# Antibody Fv against an Actinomycetes tetratricopeptide repeat protein

Target sequence: MDSYDAFRKAEELLDSRYPRDAVRVVRRVLDEEPGNAAAWELLGRAHFAAAQLKPAEDAFRRLIELEPTSGWAHTALGLALDRQSRPDEAATMHRLATAMGESPRDTTRVDLVEHDHRD

Starting Fv, with each chain numbered sequentially: VH: QVQLVQSGAEVKKPGSSVKVSCKASGYTFTSYSMNWVRQAPGQGLEYLGIILAIYDLQNYNEKFKGRVTITADKSTSTAYMELSSLRSEDTAVYYCARDVKRLFSKEYTVAVWGQGTMVTVSS VL: DVVMTQSPLSLPVTLGQPASISCRSSQSLLYLDGKSSLYWFQQRPGQSPRRLIYQASNRASGVPDRFSGSGSGTDFTLKISRVEAEDVGVYYCMQDIEFPDTFGQGTKLEIK

Backbone model:
């Protein structure tokens, strides 16, 4: 299974509430593409959904290294820290995300090749 | 038309097992997860677990400590929930419920529930 | 497990009057998409549960606009602007931020 197919499978496993299996599949993508920001994001999402909060934090920190101005990535890190009862660190991340989120416009139209009127 | 039809009511003795069936029709069975939920008489809802039949993947509420087993038969589009070592507190209506999310699609649909199966555990 | 606490557990209401049900979670339900993983279900007498609200505030298809959900994080409210006879039943909040999904105790809405 190539990296595109593996990434898609991991997305669907996560959306179907199988986050532990999604972690295993997306790690195969990262073994071959360690600089793939989208795969780090998916790994962090899968770990977060599995309540594996330290691994989720680690994935989101890696994502921030690759995309340092991503407001979403800082929000995600803040949420992972909140669930680890680390409120001061989380507040710092949420403040950074707010500052970065004030730069983007109404964002529902910035998905990849998504049709805006579909759900 | 989408339907989930469950097997009929059962009366069981403590220590025995029950297997409830949920036959799906009107949609592609393997494209959706199937959830199992129960409701004791006069009580609230309690989640048991989920199966994604295309991959034979299950996840269970640990409260049941391996007493619950969820399976599916793709050839008959039927999900099963088996609860072993029955106790009187397992007396409940058991529901299957199809998830709204279709696998490999951005499509979301209406949630569908089975009619419920009453399982009574008494001596 | 995430604990969901509803209040009130019994809610007698006069026809045509508003109703409000509170749900509180033991941890934040705020998910990575900025939405709360909080759902409201209705169970009419003798029927299977039916989803009313998803992601705290979005009405499911076919749900009348007299139903509305609000709240974020840990504190959520379901409101019925004008109670009708068909609204009799038990209402449950549910979370799916952390497996297993867990439900509130239920709020029995009755016409007095």
């Amino acid at each position: 299974m190539d990296s595109y197919d593996a990434f898609r499978k991991a997305e669907e496993l996560l959306d179907s509430r199988y986050p532990r299996d999604a972690v295993r599949v997306v790690r195969r993508v990262l073994d071959e593409e360690p600089g793939n920001a989208a795969a780090w994001e998916l790994l962090g999402r899968a770990h977060f959904a599995a309540a594996q909060l330290k691994p989720a934090e680690d994935a989101f920190r890696r994502l921030i290294e690759l995309e340092p101005t991503s407001g979403w990535a800082h929000t995600a890190l803040g949420l992972a820290l909140d669930r680890q009862s680390r409120p001061d660190e989380a507040a710092t991340m949420h403040r950074l995300a707010t500052a970065m989120g004030e730069s983007p416009r109404d964002t529902t139209r910035v998905d990849l090749v998504e049709h805006d009127h579909r759900d | 038309q989408v339907q989930l039809v469950q097997s009929g009511a059962e009366v069981k003795k403590p220590g025995s097992s029950v297997k409830v069936s949920c036959k799906a029709s009107g949609y592609t069975f393997t494209s959706y997860s199937m959830n199992w939920v129960r409701q004791a008489p006069g009580q609230g809802l309690e989640y048991l677990g989920i199966i994604l039949a295309i991959y034979d993947l299950q996840n269970y509420n640990e409260k049941f400590k391996g007493r619950v087993t969820i399976t599916a038969d793709k050839s008959t589009s039927t999900a099963y929930m088996e609860l072993s070592s029955l106790r009187s507190e397992d007396t409940a209506v058991y529901y299957c419920a199809r998830d709204v999310k279709r696998l490999f699609s951005k499509e979301y649909t209406v949630a569908v529930w089975g009619q419920g199966t009453m399982v009574t555990v008494s001596s | 497990d995430v604990v969901m606490t509803q209040s009130p557990l019994s809610l007698p209401v006069t026809l045509g009057q508003p109703a409000s049900i509170s749900c509180r979670s033991s941890q934040s339900l705020l998910y990575l998409d900025g939405k709360s993983s909080l759902y409201w279900f209705q169970q009419r007498p003798g029927q299977s549960p039916r989803r009313l609200i998803y992601q705290a505030s979005n009405r499911a298809s076919g749900v009348p606009d007299r139903f509305s959900g609000s709240g974020s994080g840990t504190d959520f409210t379901l409101k019925i602007s004008r109670v009708e006879a068909e609204d009799v039943g038990v209402y449950y909040c549910m979370q799916d931020i952390e497996f297993p999904d867990t439900f509130g105790q239920g709020t029995k809405l009755e016409i007095k």

All structures and outcomes here came from computational prediction, and real binding may differ.

## Around target residues Glu12 to Tyr18

The first step combined heavy Ile50Leu with light Asp96Ile. Heavy Ile50, in CDR-H2, lay against target Tyr18, while light Asp96, in CDR-L3, only grazed target Arg17. The pair was predicted to impair binding severely, so the starting sequence remained the working design. The variant could not be placed reliably on the target, which left no new contacts to read and no way to divide the blame from this step alone.

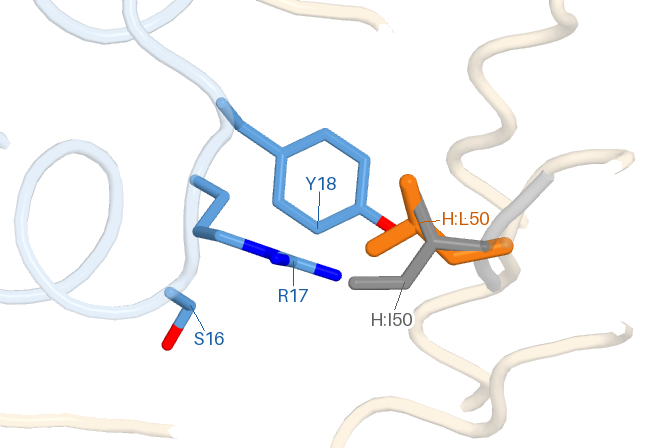
Heavy Ile50Leu beside target Ser16, Arg17 and Tyr18, with the old side chain in gray, the new one in orange and the target residues in blue. Only one of the repeated predictions is pictured each time, with dashes for its possible hydrogen bonds; the text goes by what most predictions agree on, which may be fewer bonds.

Heavy Leu103Arg and heavy Phe104Lys came next, both in CDR-H3. The old side chains rested on target Glu12, and heavy Phe104 also made a backbone hydrogen bond to it. Together the edits were predicted to improve binding greatly, and both entered the working design. Heavy Arg103 only brushed target Asp15, and heavy Lys104 had no lasting partner. The Fv shifted, however, so that heavy Ser33 hydrogen-bonded to the backbone of target Ser16, heavy Leu52 settled against that serine, and heavy Ile50 met target Arg17. Positive side chains may suit this acidic stretch better than hydrophobic ones, and the gain may have come largely through the new seating. Neither edit was tried alone.

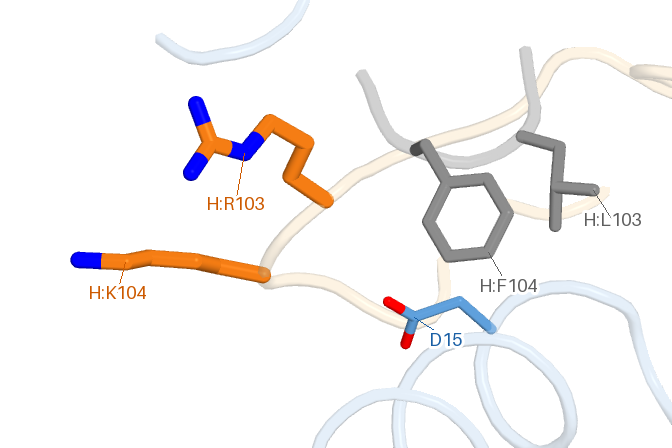
Heavy Leu103Arg and Phe104Lys, shown with target Asp15.

In CDR-H1, heavy Ser33Gln replaced the serine that now bonded to the backbone of target Ser16. The edit was predicted to be harmless but brought no gain, and it was not kept. The glutamine leaned on target Arg17 in a shifted pose, while heavy Asn35 lost its hydrogen bond to that arginine and heavy Ile50 lost its hold on target Arg17 and Tyr18. The longer side chain seemed to trade one set of contacts for another of similar worth.

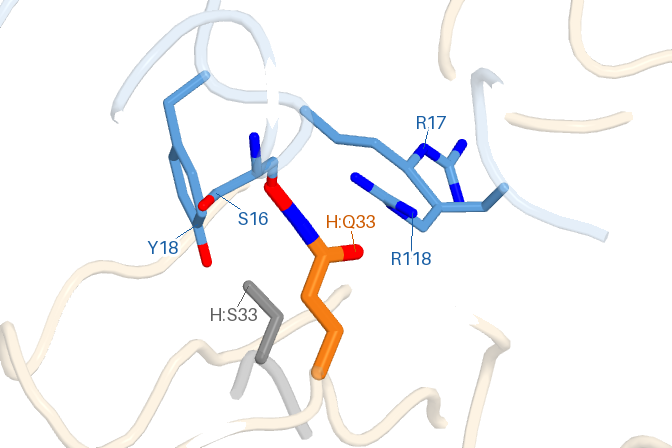
Heavy Ser33Gln with target Ser16, Arg17, Tyr18 and Arg118.

## CDR-H2 and CDR-L3

The next step paired heavy Leu57Val with light Glu98Gln. Heavy Leu57, in CDR-H2, sat against target Tyr18 and Asp21 and made a backbone hydrogen bond to the tyrosine. Light Glu98, in CDR-L3, touched target Ala51 and formed a salt bridge with target Arg83. This combination was predicted to be very harmful and was dropped. No dependable bound arrangement emerged. Valine is shorter than leucine and glutamine lacks the charge for a salt bridge, so either edit could have contributed.

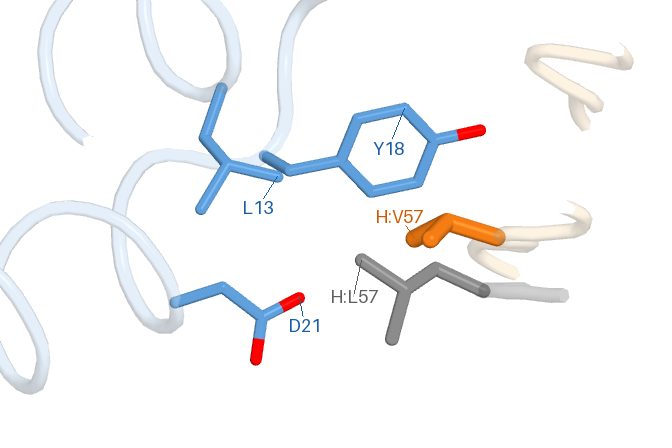
Heavy Leu57Val with target Leu13, Tyr18 and Asp21.

Heavy Leu57Val was then made alone, changing the side chain on target Tyr18 and Asp21 while leaving light Glu98 intact. It was predicted to impair binding sharply, and the leucine stayed. Again the Fv found no convincing position. The valine was thus enough to account for the previous result, perhaps because its short side chain, branched next to the backbone, could not fill the same space.

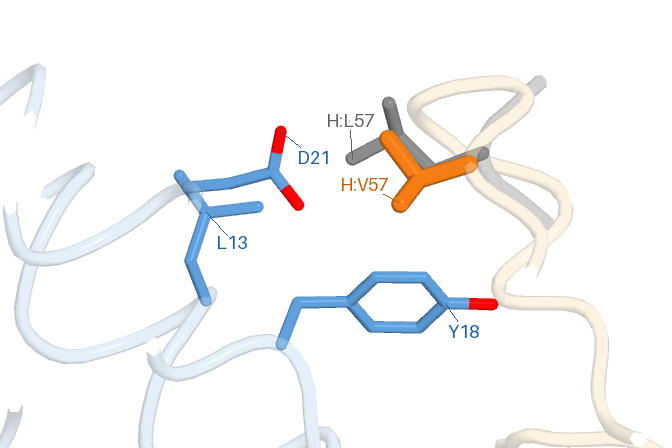
The single edit heavy Leu57Val near target Leu13, Tyr18 and Asp21.

Another step joined heavy Tyr55His to light Glu98Gly. Heavy Tyr55, in CDR-H2, lay across target Lys9, Glu12 and Leu13 and hydrogen-bonded to the glutamate, while light Glu98 engaged target Ala51 and Arg83. The edits were predicted to be harmful and were not adopted. The histidine kept its bond and contact with target Glu12 but no longer reached the other helix residues, and the glycine merely skimmed target Ala49, Ala51 and Arg83. As the Fv moved, heavy Ser33 and Leu52 let go of target Ser16, and heavy Ile50 lost its bond to target Tyr18. New contacts, including light Ser28 on target Arg83 and heavy Asn59 on target Tyr18, apparently did not compensate. The smaller ring, the missing salt bridge or both may have been responsible.

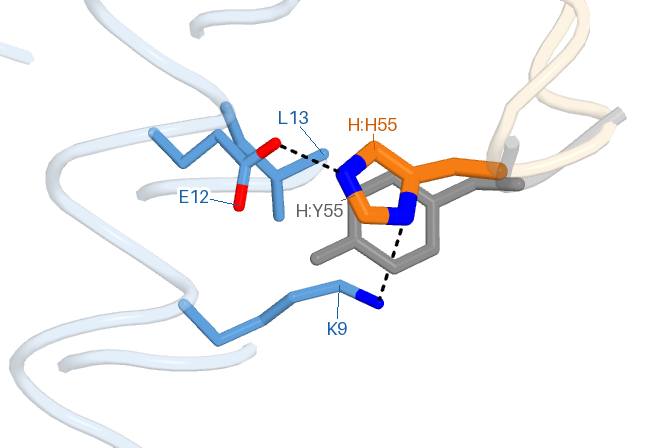
Heavy Tyr55His with target Lys9, Glu12 and Leu13.

Heavy Leu57Ala trimmed the side chain on target Tyr18 and Asp21 to a methyl group. This was predicted to be highly harmful, and the working design was unchanged. In an altered pose, the alanine kept the backbone hydrogen bond and still touched target Tyr18, but it fell short of target Asp21. Taken with the valine result, this suggested that the position needed leucine's reach as well as its backbone bond.

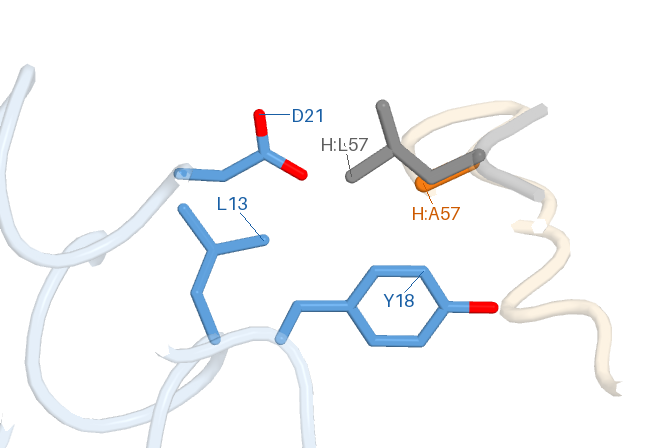
Heavy Leu57Ala with target Leu13, Tyr18 and Asp21.

## CDR-L1 and CDR-H3

Light Leu32Met altered a CDR-L1 residue nestled among target Arg45, Phe48, Phe60 and Ala76. The edit was predicted to impair binding greatly and was discarded. Methionine still met both phenylalanines and the alanine, gave up target Arg45, and reached target Trp72 and Leu79. These contacts did not readily explain so large a loss. Possibly the compact, branched leucine fitted this mostly hydrophobic patch better than a more flexible chain.

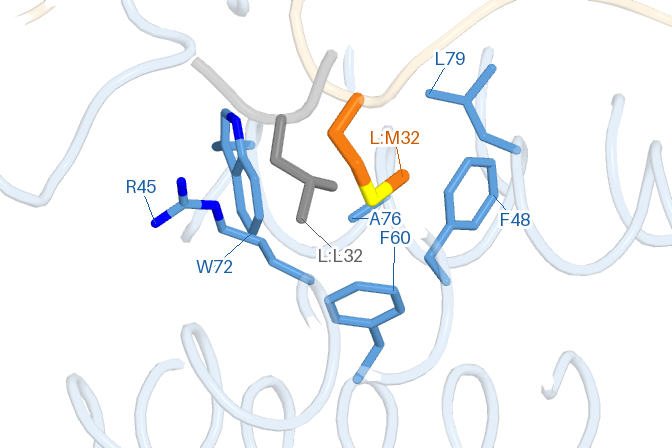
Light Leu32Met among target Arg45, Phe48, Phe60, Trp72, Ala76 and Leu79.

Heavy Tyr108Asn was tried with light Ser57Thr. The CDR-H3 tyrosine rested on target Arg17 and hydrogen-bonded to it, whereas the CDR-L2 serine had no regular contact. Predicted binding was essentially unchanged, and neither edit was carried forward. The pose moved, and neither new residue engaged the target consistently. The tyrosine's contact appeared dispensable, perhaps because other Fv residues also held that arginine.

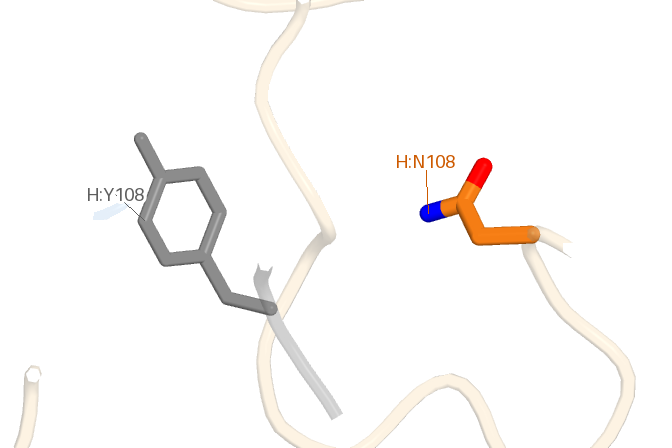
Heavy Tyr108Asn, with no target residue near enough to be drawn.

The following step made heavy Lys101Tyr and light Tyr31Leu. Heavy Lys101, in CDR-H3, formed a salt bridge with target Glu12, and light Tyr31, in CDR-L1, pressed against target Phe48 and Ala49. The two were predicted to be very harmful together and were left out. The new tyrosine had no stable partner, and the leucine made only glancing contact with target Leu79. In the shifted complex, light Leu32 gained target Trp72 and Leu79, while heavy Ile50 lost its backbone bond to target Tyr18. Losing the charge pair, the aromatic packing or both was the likely cause.

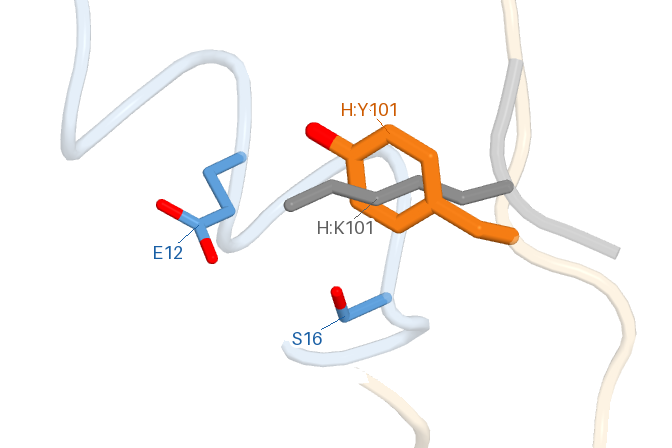
Heavy Lys101Tyr with target Glu12 and Ser16.

Heavy Gln58Leu, in CDR-H2, came with heavy Glu107Asn, in CDR-H3. The old residues faintly touched target Tyr18 and His117, respectively. The pair was predicted to be harmless, with no advantage, so the working design stood. The leucine stayed at the fringe of target Tyr18, but the asparagine settled on target Asp15 and hydrogen-bonded to its backbone through both side chain and main chain. A change of pose also brought heavy Tyr32 against target Asp116 and heavy Arg98 into a salt bridge with it. The added polar contacts may have done little more than repay the cost of displacing water.

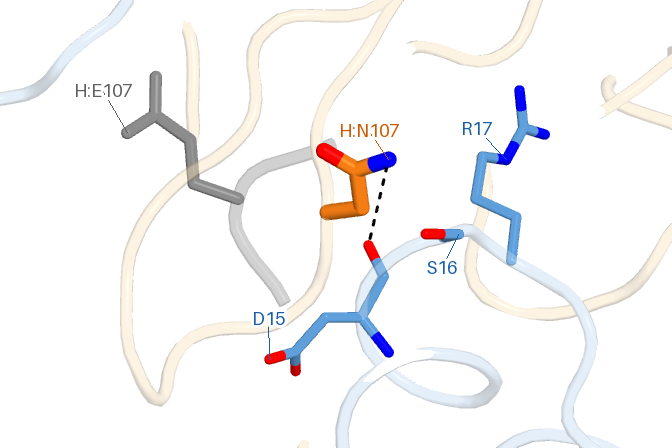
Heavy Glu107Asn with target Asp15, Ser16 and Arg17.

## The center and rim of the heavy-chain interface

Heavy Ile50Leu returned as a single edit. By now the isoleucine lay against target Arg17 and made a backbone hydrogen bond to target Tyr18. The swap was predicted to impair binding severely and was rejected. As in the first step, no trustworthy complex was obtained. Since the two side chains match in size and are both hydrophobic, the position of the branch probably mattered to the fit against this target loop.

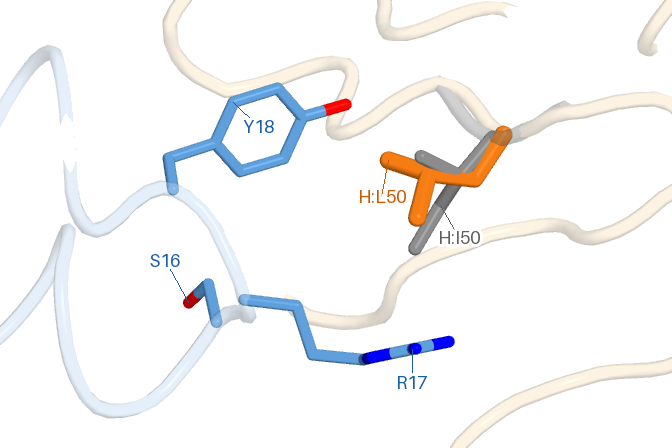
The single edit heavy Ile50Leu beside target Ser16, Arg17 and Tyr18.

Heavy Arg102Lys and light Glu98Ile were made together. The CDR-H3 arginine lay against target Glu114 in a salt bridge, and light Glu98 touched target Ala51 and paired with target Arg83. This step was predicted to be strongly harmful, and both original residues were retained. The Fv shifted, with the lysine resting on target Asp111 instead. The isoleucine kept only target Ala51, and light Gln27 also lost its hydrogen bond to target Arg83. The broken salt bridges offered a plausible reason, though their separate costs were unknown.

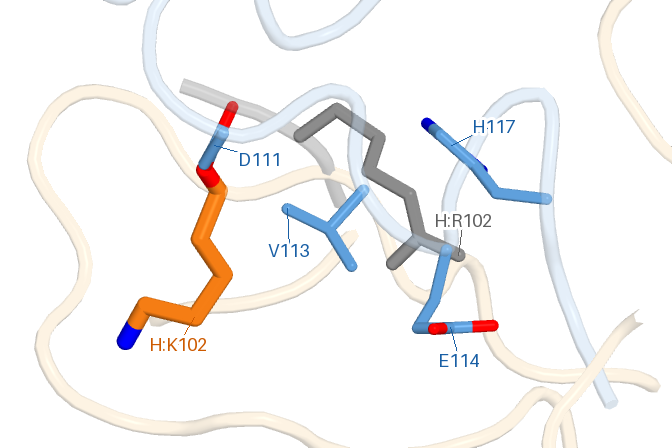
Heavy Arg102Lys with target Asp111, Val113, Glu114 and His117.

In CDR-H2, heavy Asn59Trp put a large aromatic ring where the asparagine had just reached target Tyr18. It was predicted to impair binding by a wide margin and was set aside. The variant had no well-defined position on the target, so contacts could not supply a reason. Tryptophan may have crowded the space around target Tyr18.

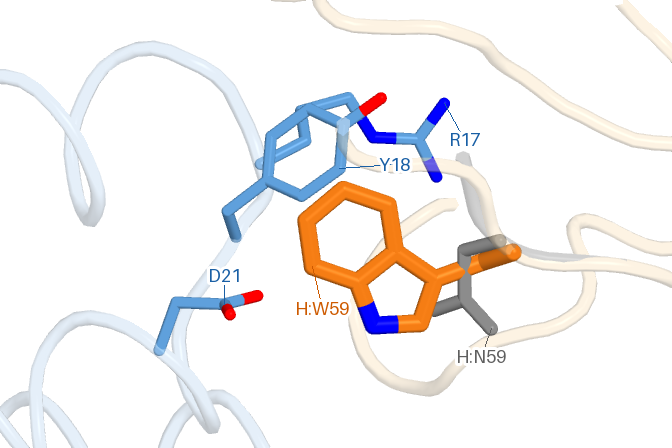
Heavy Asn59Trp with target Arg17, Tyr18 and Asp21.

Heavy Ile54Lys changed a CDR-H2 residue that had no consistent contact with the target. The edit was predicted to be helpful and became part of the working design. With an adjustment of the pose, the lysine lay along target Glu12 and formed a salt bridge with it. A long, positive side chain probably put an idle position to use by reaching a carboxylate that isoleucine could not pair with.

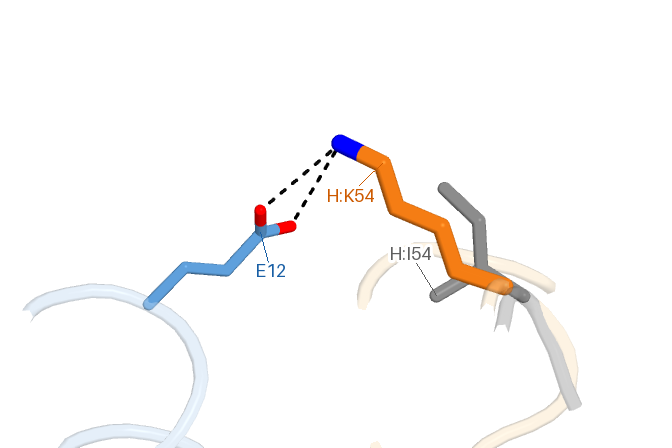
Heavy Ile54Lys with target Glu12.

Heavy Val110Phe enlarged a CDR-H3 residue that likewise lacked a regular target partner. It was predicted to impair binding, and the valine was kept. The phenylalanine did not engage the target either, but the Fv moved: heavy Arg103 gained a backbone hydrogen bond to target Asp15, and heavy Leu57 came away from target Asp21. The extra bulk may have acted indirectly by reshaping the loop, at the cost of a contact that heavy Leu57Ala had also lost.

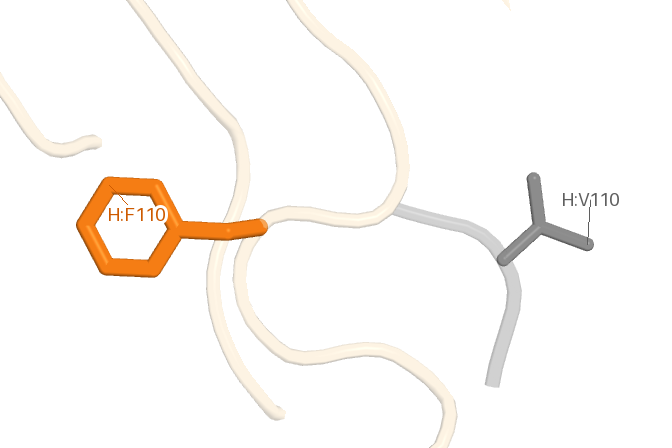
Heavy Val110Phe, with no target residue within drawing range.

## The whole interface

The best design carried heavy Ile54Lys, Leu103Arg and Phe104Lys with an unchanged light chain. These edits were predicted to improve binding greatly over the start, and the interface was modelled with confidence.

Final Fv: VH: QVQLVQSGAEVKKPGSSVKVSCKASGYTFTSYSMNWVRQAPGQGLEYLGIILAKYDLQNYNEKFKGRVTITADKSTSTAYMELSSLRSEDTAVYYCARDVKRRKSKEYTVAVWGQGTMVTVSS VL: DVVMTQSPLSLPVTLGQPASISCRSSQSLLYLDGKSSLYWFQQRPGQSPRRLIYQASNRASGVPDRFSGSGSGTDFTLKISRVEAEDVGVYYCMQDIEFPDTFGQGTKLEIK

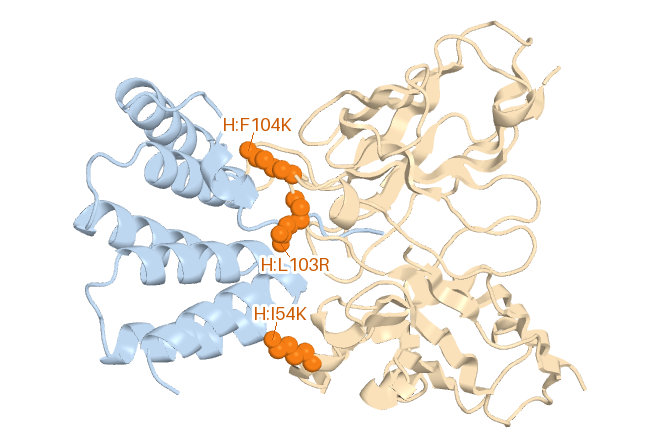
The whole final complex, with the target in pale blue, the Fv in pale orange and the side chains that differ from the start as orange spheres.

The predictions favored a close fit around the target's Arg17–Tyr18 loop, with isoleucine at heavy 50 and leucine at heavy 57. Heavy Leu52 added packing there. Polar and acidic side chains surrounded target Arg17, with hydrogen bonds from heavy Asn35 and Tyr47 and salt bridges from heavy Asp99 and light Asp101. Near target Glu12 and Asp15, positive charge was preferred to hydrophobic bulk: lysine at heavy 54, and arginine and lysine as a pair at heavy 103 and 104.

On the light chain, the predictions favored leucine at position 32 against target Phe48 and Phe60. They also supported keeping the rings of light Tyr31 and heavy Tyr55 and the charges of light Glu98, heavy Lys101 and heavy Arg102, although these were changed only in paired edits. The clearest things to avoid, by prediction, were shortening heavy Leu57, adding large aromatics at heavy 59 or 110, and making even conservative swaps at heavy Ile50 or light Leu32.